Target: Hydrolase, MNKKTAVIGTLLSATGLVISIPTSAEAATSTQQKAYNFAYAQYQQGDKYAWGATGFRYYDCSGLVWRSFEQAGKNWKRYNAHDQRRYQTNDITASQRKVGDLIFFKRKGSSTYTHVGIYAGSGYMINAVNGNTYKGVRKGKVVDGYWNKYYNADYRRVK
Starting nanobody, numbered sequentially along the chain: QVQLVESGGGVVQPGRSLRLSCAASGSISSINTMGWYRQAPGKQRELVASIIIRYGITNYADSVKGRFTISRDNSKNTMYLQMNSLKPEDTAVYYCYADAIYGYNNSGGTIDMYWGQGTQVTVSS

Co-folded model of the target and the binder:
Amino acid sequence: MNKKTAVIGTLLSATGLVISIPTSAEAATSTQQKAYNFAYAQYQQGDKYAWGATGFRYYDCSGLVWRSFEQAGKNWKRYNAHDQRRYQTNDITASQRKVGDLIFFKRKGSSTYTHVGIYAGSGYMINAVNGNTYKGVRKGKVVDGYWNKYYNADYRRVK
Amino acid sequence: QVQLVESGGGVVQPGRSLRLSCAASGSISSINTMGWYRQAPGKQRELVASIIIRYGITNYADSVKGRFTISRDNSKNTMYLQMNSLKPEDTAVYYCYADAIYGYNNSGGTIDMYWGQGTQVTVSS
Repeated sequence: MNKKTAVIGTLLSATGLVISIPTSAEAATSTQQKAYNFAYAQYQQGDKYAWGATGFRYYDCSGLVWRSFEQAGKNWKRYNAHDQRRYQTNDITASQRKVGDLIFFKRKGSSTYTHVGIYAGSGYMINAVNGNTYKGVRKGKVVDGYWNKYYNADYRRVK
Repeated sequence: QVQLVESGGGVVQPGRSLRLSCAASGSISSINTMGWYRQAPGKQRELVASIIIRYGITNYADSVKGRFTISRDNSKNTMYLQMNSLKPEDTAVYYCYADAIYGYNNSGGTIDMYWGQGTQVTVSS
């Protein structure tokens, strides 16, 4: 039952002990955490999908990522998902992923990346989707779900 | 490429109205979003209002909701910002803005951003 202890240990630091000993990832990636926090807030307020959109309650997939990091202080060019991946990120392995890393998707058998989300931890991501069942800024599973069945995922870190 | 030209700025008293115009020319068929940003002295540029052309969706910053209205005349490729009930805190240089999408499809593409030169709006008694 050490999972409870690990979670409790994290919560025990609500007095500031864990904050005073910030995880290396959070300290080294404060831009990444801020970008995630922005994307999560858009999910909480029920923001919607629109092709080409980068804000004001509407996003496409790469637009959400772009605005999230821009709000975190990054000055970067607005690309769609394919070019965002290739020009603005470094490769990482799935095991190296942290909150605020990016997940790019291409259909199995394709060479073209057509979707991107922001990793939320615990196998979840925040992404702007235009699907039949779900539309808008969503929080959903990456592994063992729709994306895993039909797409190949590529984990990346913003430069 | 896209060129944007703003007009309609000026000096007005609090409570009055102004209408800004932004004429777009050049490669305008690629424009996906148009909008207005403003920048007050010593402050960061902030998004005021936008319109997503494909969908006709308009959006506003909370500070201007109910007072400002963005609209577009498709036949003239001109965007407007009607600014009612102006306040001293609305004083800023207002910039017309556009996103143009080139080659955007399933495989990717480039999104270019274009800015006008700015038009001054001053609200003071």

Binding effects were judged by computer, from a model's rating of each interface; the structures were modelled too, and nothing here was measured.

## Asn32Asp/Asn59Val

This mutant carried two substitutions in the starting design, the first incumbent. Asn32, in CDR1, made only light contact with the target's Trp51, Gly52 and Ala53. Asn59, in CDR2, did more: its side chain hydrogen-bonded to the backbone of the target's Phe56 and lay against Phe56 and Tyr58.

Note on Asn32Asp/Asn59Val: predicted binding went down, and the incumbent stayed. The model could not place either new side chain with confidence. Valine's side chain cannot form hydrogen bonds, so losing the Asn59 bond probably contributed, but the pair doesn't show which substitution cost more.

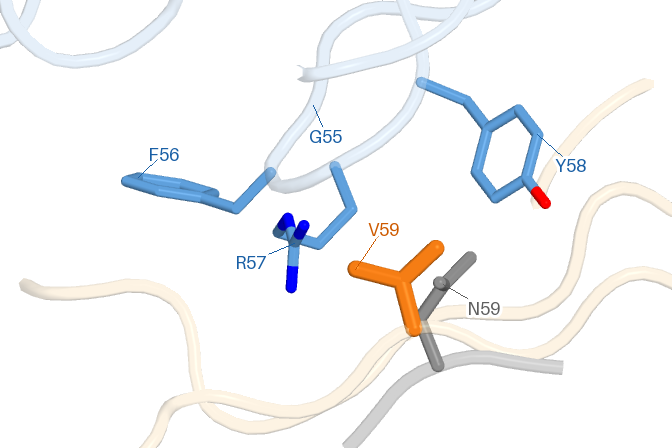
Close-up of Asn59Val, with the old side chain in gray, the new one in orange and the target's Gly55, Phe56, Arg57 and Tyr58 in blue. In every panel, a dashed line is a polar contact in that particular model; some don't hold up in repeat predictions, and the text doesn't count them.

## Asp99Ile/Ser107Arg

Both substitutions fell in CDR3. Asp99 made slight contact with the target's Gly52 and Thr54, while Ser107 sat against the target's Thr112.

Comment attached to Asp99Ile/Ser107Arg: the pair was predicted to help binding, by a large margin, and the mutant became the incumbent. Ile99 now rested on the target's Thr54, and the binder's Arg107 on the target's Thr114. Elsewhere, the binder's Arg45 formed a salt bridge with the target's Glu70 and Leu47 reached the target's Arg67, while Asn59 lost its contact with Tyr58. Swapping a charged side chain for a greasy one at 99 may have favored closer packing, though the gain belongs to the pair as tested.

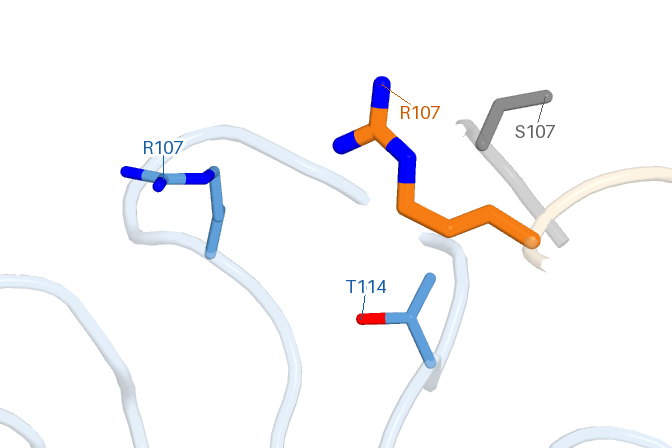
Close-up of Ser107Arg, with the old binder laid onto the new pose and the target's own Arg107 and Thr114 drawn.

## Asn32Ile/Ser50Gln

Asn32 still made only light contact with the target's Trp51, Gly52 and Ala53. Ser50, in CDR2, was busier, its side chain hydrogen-bonding to the backbone of the target's Gly55 and Phe56.

Following Asn32Ile/Ser50Gln, the binder–target complex showed impaired binding by prediction, and the incumbent was kept. Yet Ile32 settled against the target's Gly52, and Gln50 kept both hydrogen bonds while adding contact with Phe56. The contacts therefore don't explain the loss, nor can it be assigned to one substitution.

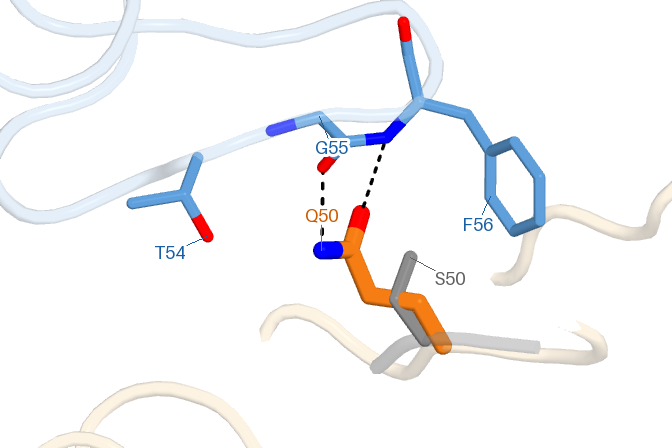
Close-up of Ser50Gln, with the target's Thr54, Gly55 and Phe56 drawn.

## Asn32Trp/Ile111Asn

Here Asn32, with the same light contacts, was replaced by a large aromatic residue. Ile111, in CDR3, had rested against the target's Arg78 and Asn80, and gave way to a polar side chain.

Note on Asn32Trp/Ile111Asn: predicted binding went down sharply, and the incumbent stayed. Neither new side chain had a dependable modelled position. Asparagine offers less greasy surface than isoleucine, which may have weakened the contact near Arg78 and Asn80, but the bulky Trp32 arrived at the same time and the two effects can't be separated.

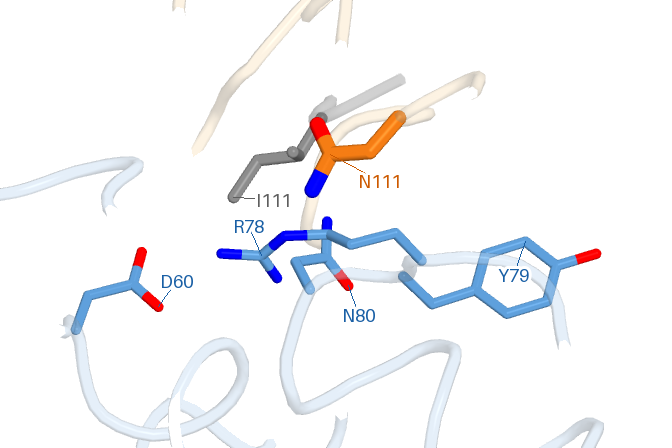
Close-up of Ile111Asn, with the target's Asp60, Arg78, Tyr79 and Asn80 drawn.

## Ile52Val

This was a single, conservative substitution in CDR2. Ile52 had nestled against the ring of the target's Tyr58, and valine is the same kind of side chain with one carbon fewer.

Comment attached to Ile52Val: it was predicted to hurt binding, and badly, so the incumbent remained. Val52 no longer met Tyr58 and only brushed the target's Ala53. Several contacts appeared elsewhere: the Asn32 side chain hydrogen-bonded to the backbone of the target's Trp51, Tyr37 hydrogen-bonded to Arg67, and Tyr55 lay against Ala50. They evidently did not make up for the change. The likely reason is size, valine being too short to keep the contact with Tyr58.

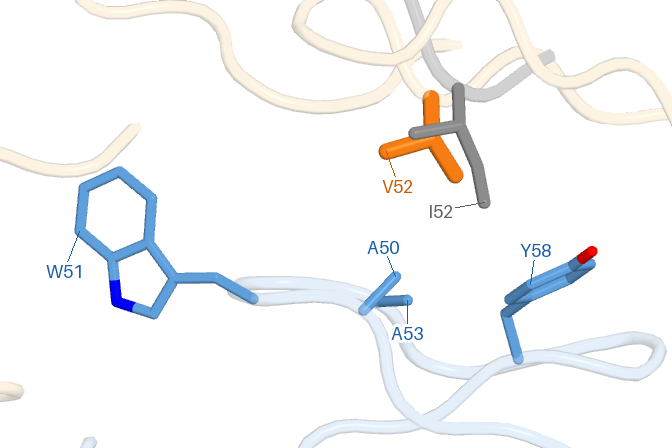
Close-up of Ile52Val, with the target's Ala50, Trp51, Ala53 and Tyr58 drawn.

## Asn59Ile

Asn59 in the incumbent touched the target's Phe56, without the hydrogen bond seen in the starting design. This mutant put a greasy, branched side chain there.

Following Asn59Ile, the complex was predicted to show impaired binding, and the incumbent was kept. Ile59 itself touched more of the target, meeting Gly55, Phe56 and Tyr58. Tyr37 also gained a hydrogen bond to Arg67, Arg54 a contact with Trp51 and Tyr55 one with Ala50. Against that, the salt bridge from Arg45 to the target's Glu70 disappeared, as did the Ser50 hydrogen bond to the backbone of Gly55 and the contact between Ala61 and Phe56. Losing those polar links may have outweighed the extra greasy contact.

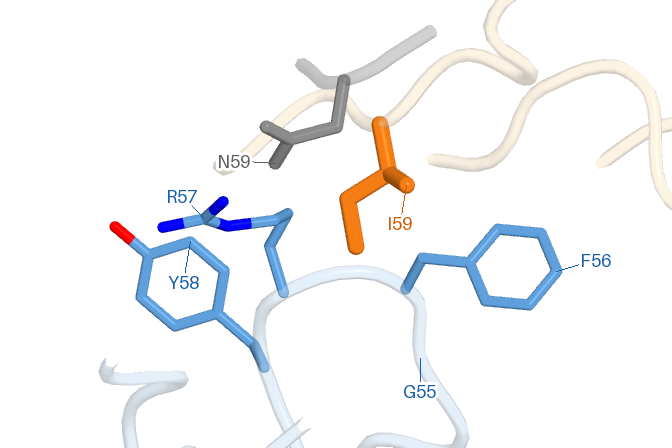
Close-up of Asn59Ile, with the target's Gly55, Phe56, Arg57 and Tyr58 drawn.

## Asn105Pro

Asn105, in CDR3, made glancing contact with the target's Trp51. Proline replaced its polar side chain with a compact, nonpolar ring.

Note on Asn105Pro: predicted binding went up, and this mutant became the incumbent. Pro105 now sat firmly against Trp51. A nonpolar ring beside a large aromatic one is a comfortable match, which probably accounts for at least part of the gain.

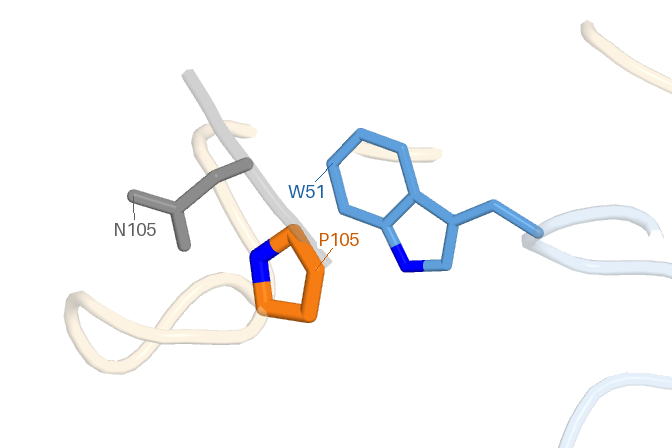
Close-up of Asn105Pro, with the old binder laid onto the new pose and the target's Trp51 drawn.

## Ser50Leu

The side chain of Ser50 was hydrogen-bonding to the backbone of the target's Gly55 and Phe56. Leucine is larger and nonpolar.

Comment attached to Ser50Leu: it was predicted to hurt binding, and the incumbent stayed. Leu50 rested on Gly55, but the hydrogen bonds were gone, and neighboring Leu47 lost its own contact with Gly55. Leucine's side chain cannot form hydrogen bonds, so it probably could not repay what the small serine had supplied.

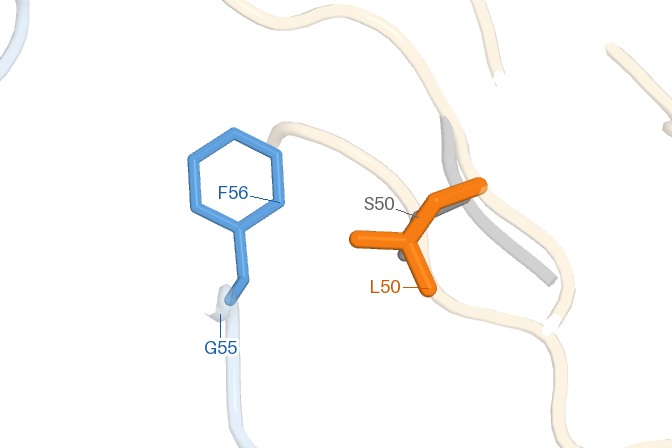
Close-up of Ser50Leu, with the old binder laid onto the new pose and the target's Gly55 and Phe56 drawn.

## Ile101Gly

Ile101, in CDR3, lay against the target's Trp51 and Gly52. Glycine took away the whole side chain.

Following Ile101Gly, the complex was predicted to show improved binding, and the mutant became the incumbent. Gly101 kept only a faint touch on Trp51. A gain that comes with less contact is not explained by the contacts; all they suggest is that the greasy side chain was not needed here.

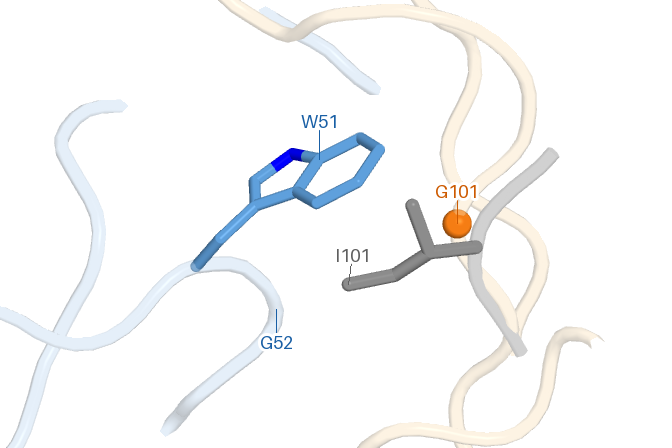
Close-up of Ile101Gly, with the target's Trp51 and Gly52 drawn.

## Ile52Met

Ile52 now touched both Ala50 and Tyr58 of the target. Methionine is also nonpolar, but longer, unbranched and more flexible.

Note on Ile52Met: predicted binding went down, and the incumbent stayed. Met52 met the same two target residues, so the contacts do not show why it fared worse.

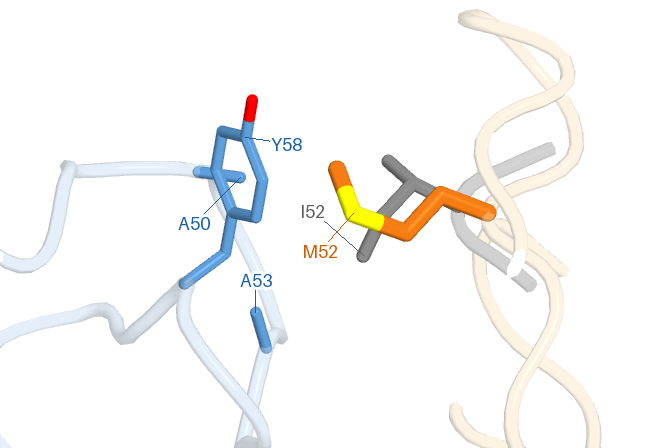
Close-up of Ile52Met, with the target's Ala50, Ala53 and Tyr58 drawn.

## Ile99Ser

Ile99, carried in the incumbent since the Asp99Ile/Ser107Arg mutant, lay against the target's Gly52 and Thr54. Serine is smaller and polar.

Comment attached to Ile99Ser: it was predicted to hurt binding, by a wide margin, and the incumbent remained. The Ser99 side chain hydrogen-bonded to the backbone of Gly52, and Ile111 moved into contact with Gly52 as well. Even so, the greasy contact from position 99 was lost, and the new hydrogen bond was probably a poor substitute for it.

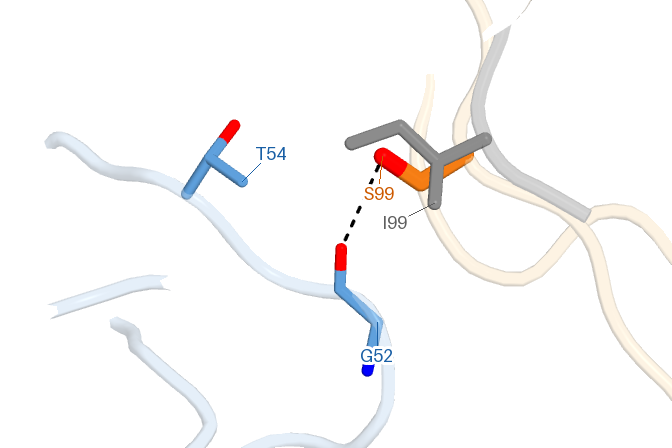
Close-up of Ile99Ser, with the target's Gly52 and Thr54 drawn.

## Ile99His

The same isoleucine, with the same contacts to Gly52 and Thr54, was replaced by histidine, which is bigger than serine but still polar.

Following Ile99His, the complex was predicted to show strongly impaired binding, and the incumbent was kept. The model gave His99 no reliable position. Together with the serine result, this suggests that polarity is the problem at 99, since neither a small nor a larger polar side chain was tolerated.

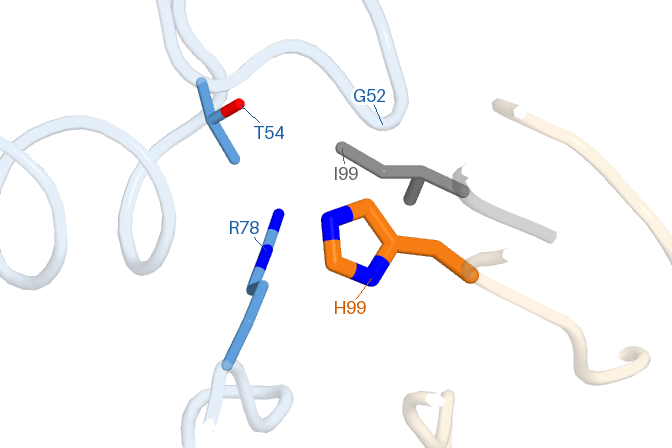
Close-up of Ile99His, with the target's Gly52, Thr54 and Arg78 drawn.

## Asn32Gly

Asn32 touched the target's Trp51 and Gly52 only lightly. Glycine removed its side chain altogether.

Note on Asn32Gly: predicted binding went down a great deal, and the incumbent stayed. Gly32 retained a slight contact with Trp51. The listed contacts changed so little that they don't account for so large a drop.

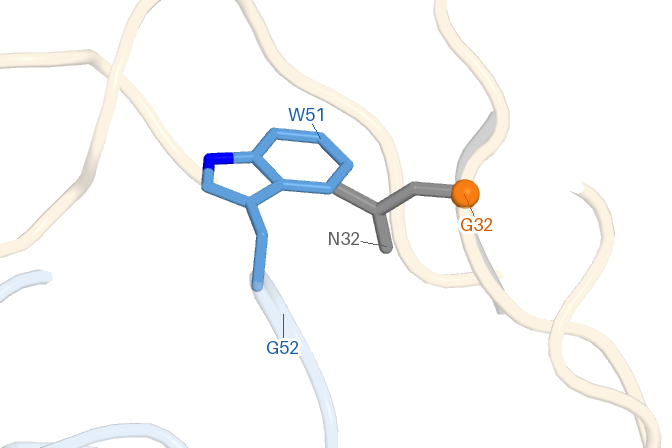
Close-up of Asn32Gly, with the target's Trp51 and Gly52 drawn.

## Asn32Leu

At the same position, with the same light contacts to Trp51 and Gly52, leucine replaced the polar asparagine with a greasy side chain of similar size.

Comment attached to Asn32Leu: it was predicted to help binding, and the mutant became the incumbent. Leu32 rested squarely on both target residues. A nonpolar side chain suits the broad aromatic surface of Trp51, which is the likely reason. The earlier isoleucine and tryptophan at 32 were each tested alongside a second substitution, so they don't contradict this.

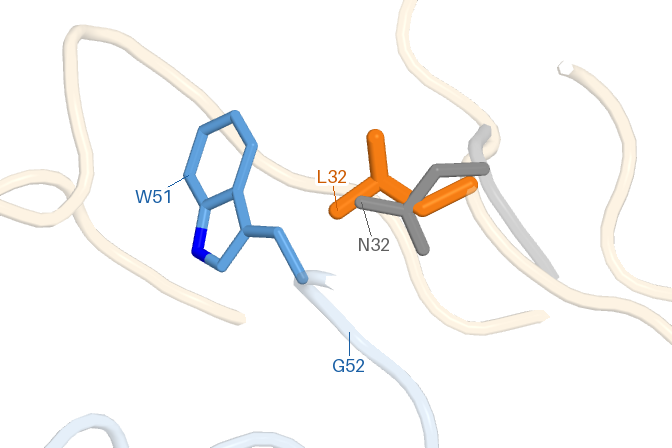
Close-up of Asn32Leu, with the target's Trp51 and Gly52 drawn.

## Thr58Ile

Thr58 belongs to CDR2 but had no lasting contact with the target. Isoleucine made the position greasier.

Following Thr58Ile, the complex was predicted to show essentially unchanged binding, and the incumbent was kept. Ile58 found no steady contact either, which fits a position lying off the interface. Tyr37 did lose its hydrogen bond to the target's Glu70, with no clear effect on the prediction.

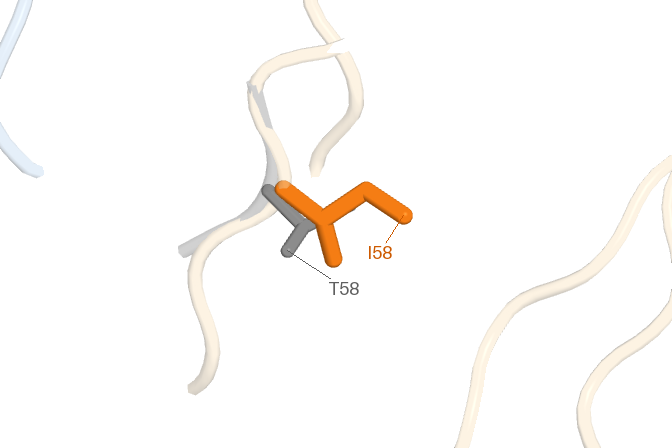
Close-up of Thr58Ile, with no target residue near enough to be drawn.

## Thr110Tyr

Thr110, in CDR3, grazed the target's Trp51 and Asn80. Tyrosine offered a much larger, aromatic side chain.

Note on Thr110Tyr: predicted binding stayed about where it was, and the incumbent was kept. Tyr110 reached the target's Asp83 too, but all its contacts remained slight, so the added size probably brought little.

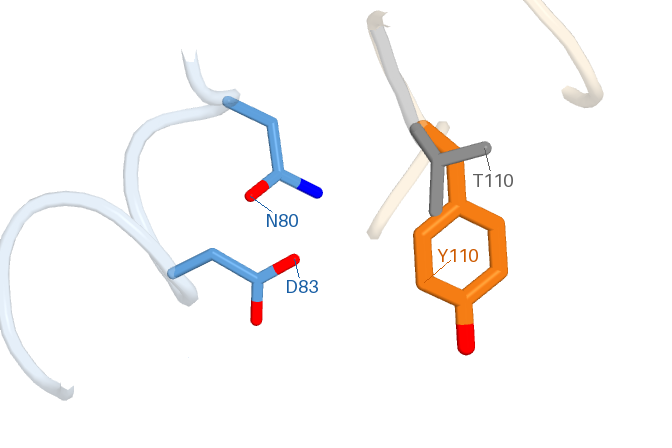
Close-up of Thr110Tyr, with the target's Asn80 and Asp83 drawn.

## Pro105Ser/Gly109His

Both substitutions were in CDR3. Pro105 lay against the target's Trp51, and the backbone of Gly109 hydrogen-bonded to the target's Asn80.

Comment attached to Pro105Ser/Gly109His: the pair was predicted to hurt binding, and the incumbent stayed. Ser105 had no steady contact with the target. His109 kept the backbone hydrogen bond to Asn80, and the Gln44 side chain gained one to the backbone of Glu70. Losing the nonpolar contact with Trp51 is a plausible cause, although His109 may have played a part.

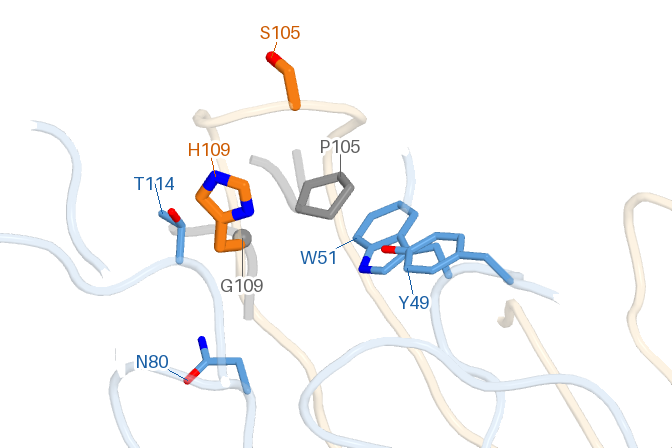
Close-up of Pro105Ser/Gly109His, with the target's Tyr49, Trp51, Asn80 and Thr114 drawn.

## What this target wants from a binder

The overall best was the Asn32Leu mutant, which combined Asn32Leu, Asp99Ile, Ile101Gly, Asn105Pro and Ser107Arg and was predicted to bind far better than the starting design: QVQLVESGGGVVQPGRSLRLSCAASGSISSILTMGWYRQAPGKQRELVASIIIRYGITNYADSVKGRFTISRDNSKNTMYLQMNSLKPEDTAVYYCYAIAGYGYPNRGGTIDMYWGQGTQVTVSS

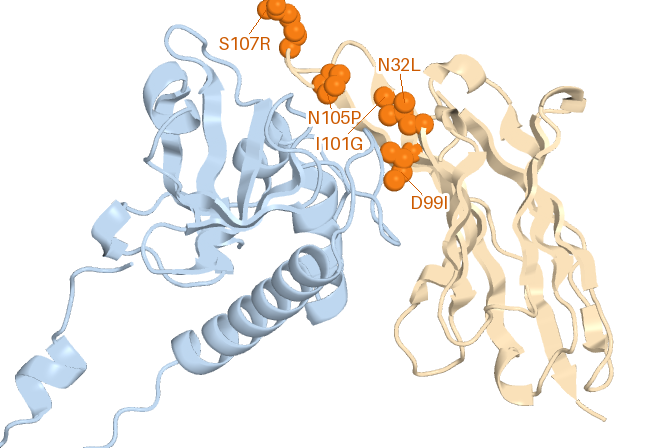
The whole final complex, with the target in pale blue, the binder in pale orange and the side chains that differ from the start as orange spheres.

The predictions favor nonpolar side chains against the target's loop from Ala50 to Tyr58. At 99, isoleucine against Gly52 and Thr54 was preferred, and polar serine or histidine is best avoided. Leucine at 32 and proline at 105 suited Trp51; glycine at 32 did not do. Position 52 called for isoleucine itself, since even valine and methionine fared worse.

Greasy is not better everywhere. At 50, small, polar serine was favored over leucine, probably for its hydrogen bonds to the target's backbone. At 59, asparagine was favored over isoleucine, and valine also lost, though in a pair. At 101, glycine beat isoleucine for reasons the contacts don't show.

Other lessons are less certain. Ile111, against Trp51, Arg78 and Asn80, looks worth keeping, but its one replacement was tested in a pair. Arg107 was never tested apart from Ile99. The salt bridge from Arg45 to the target's Glu70 and the backbone hydrogen bond from Gly109 to Asn80 belong to the final interface, but neither was isolated. Positions 58 and 110 accepted their substitutions without clear change, so they seem to offer little to gain. Whether any of these designs really binds remains unknown.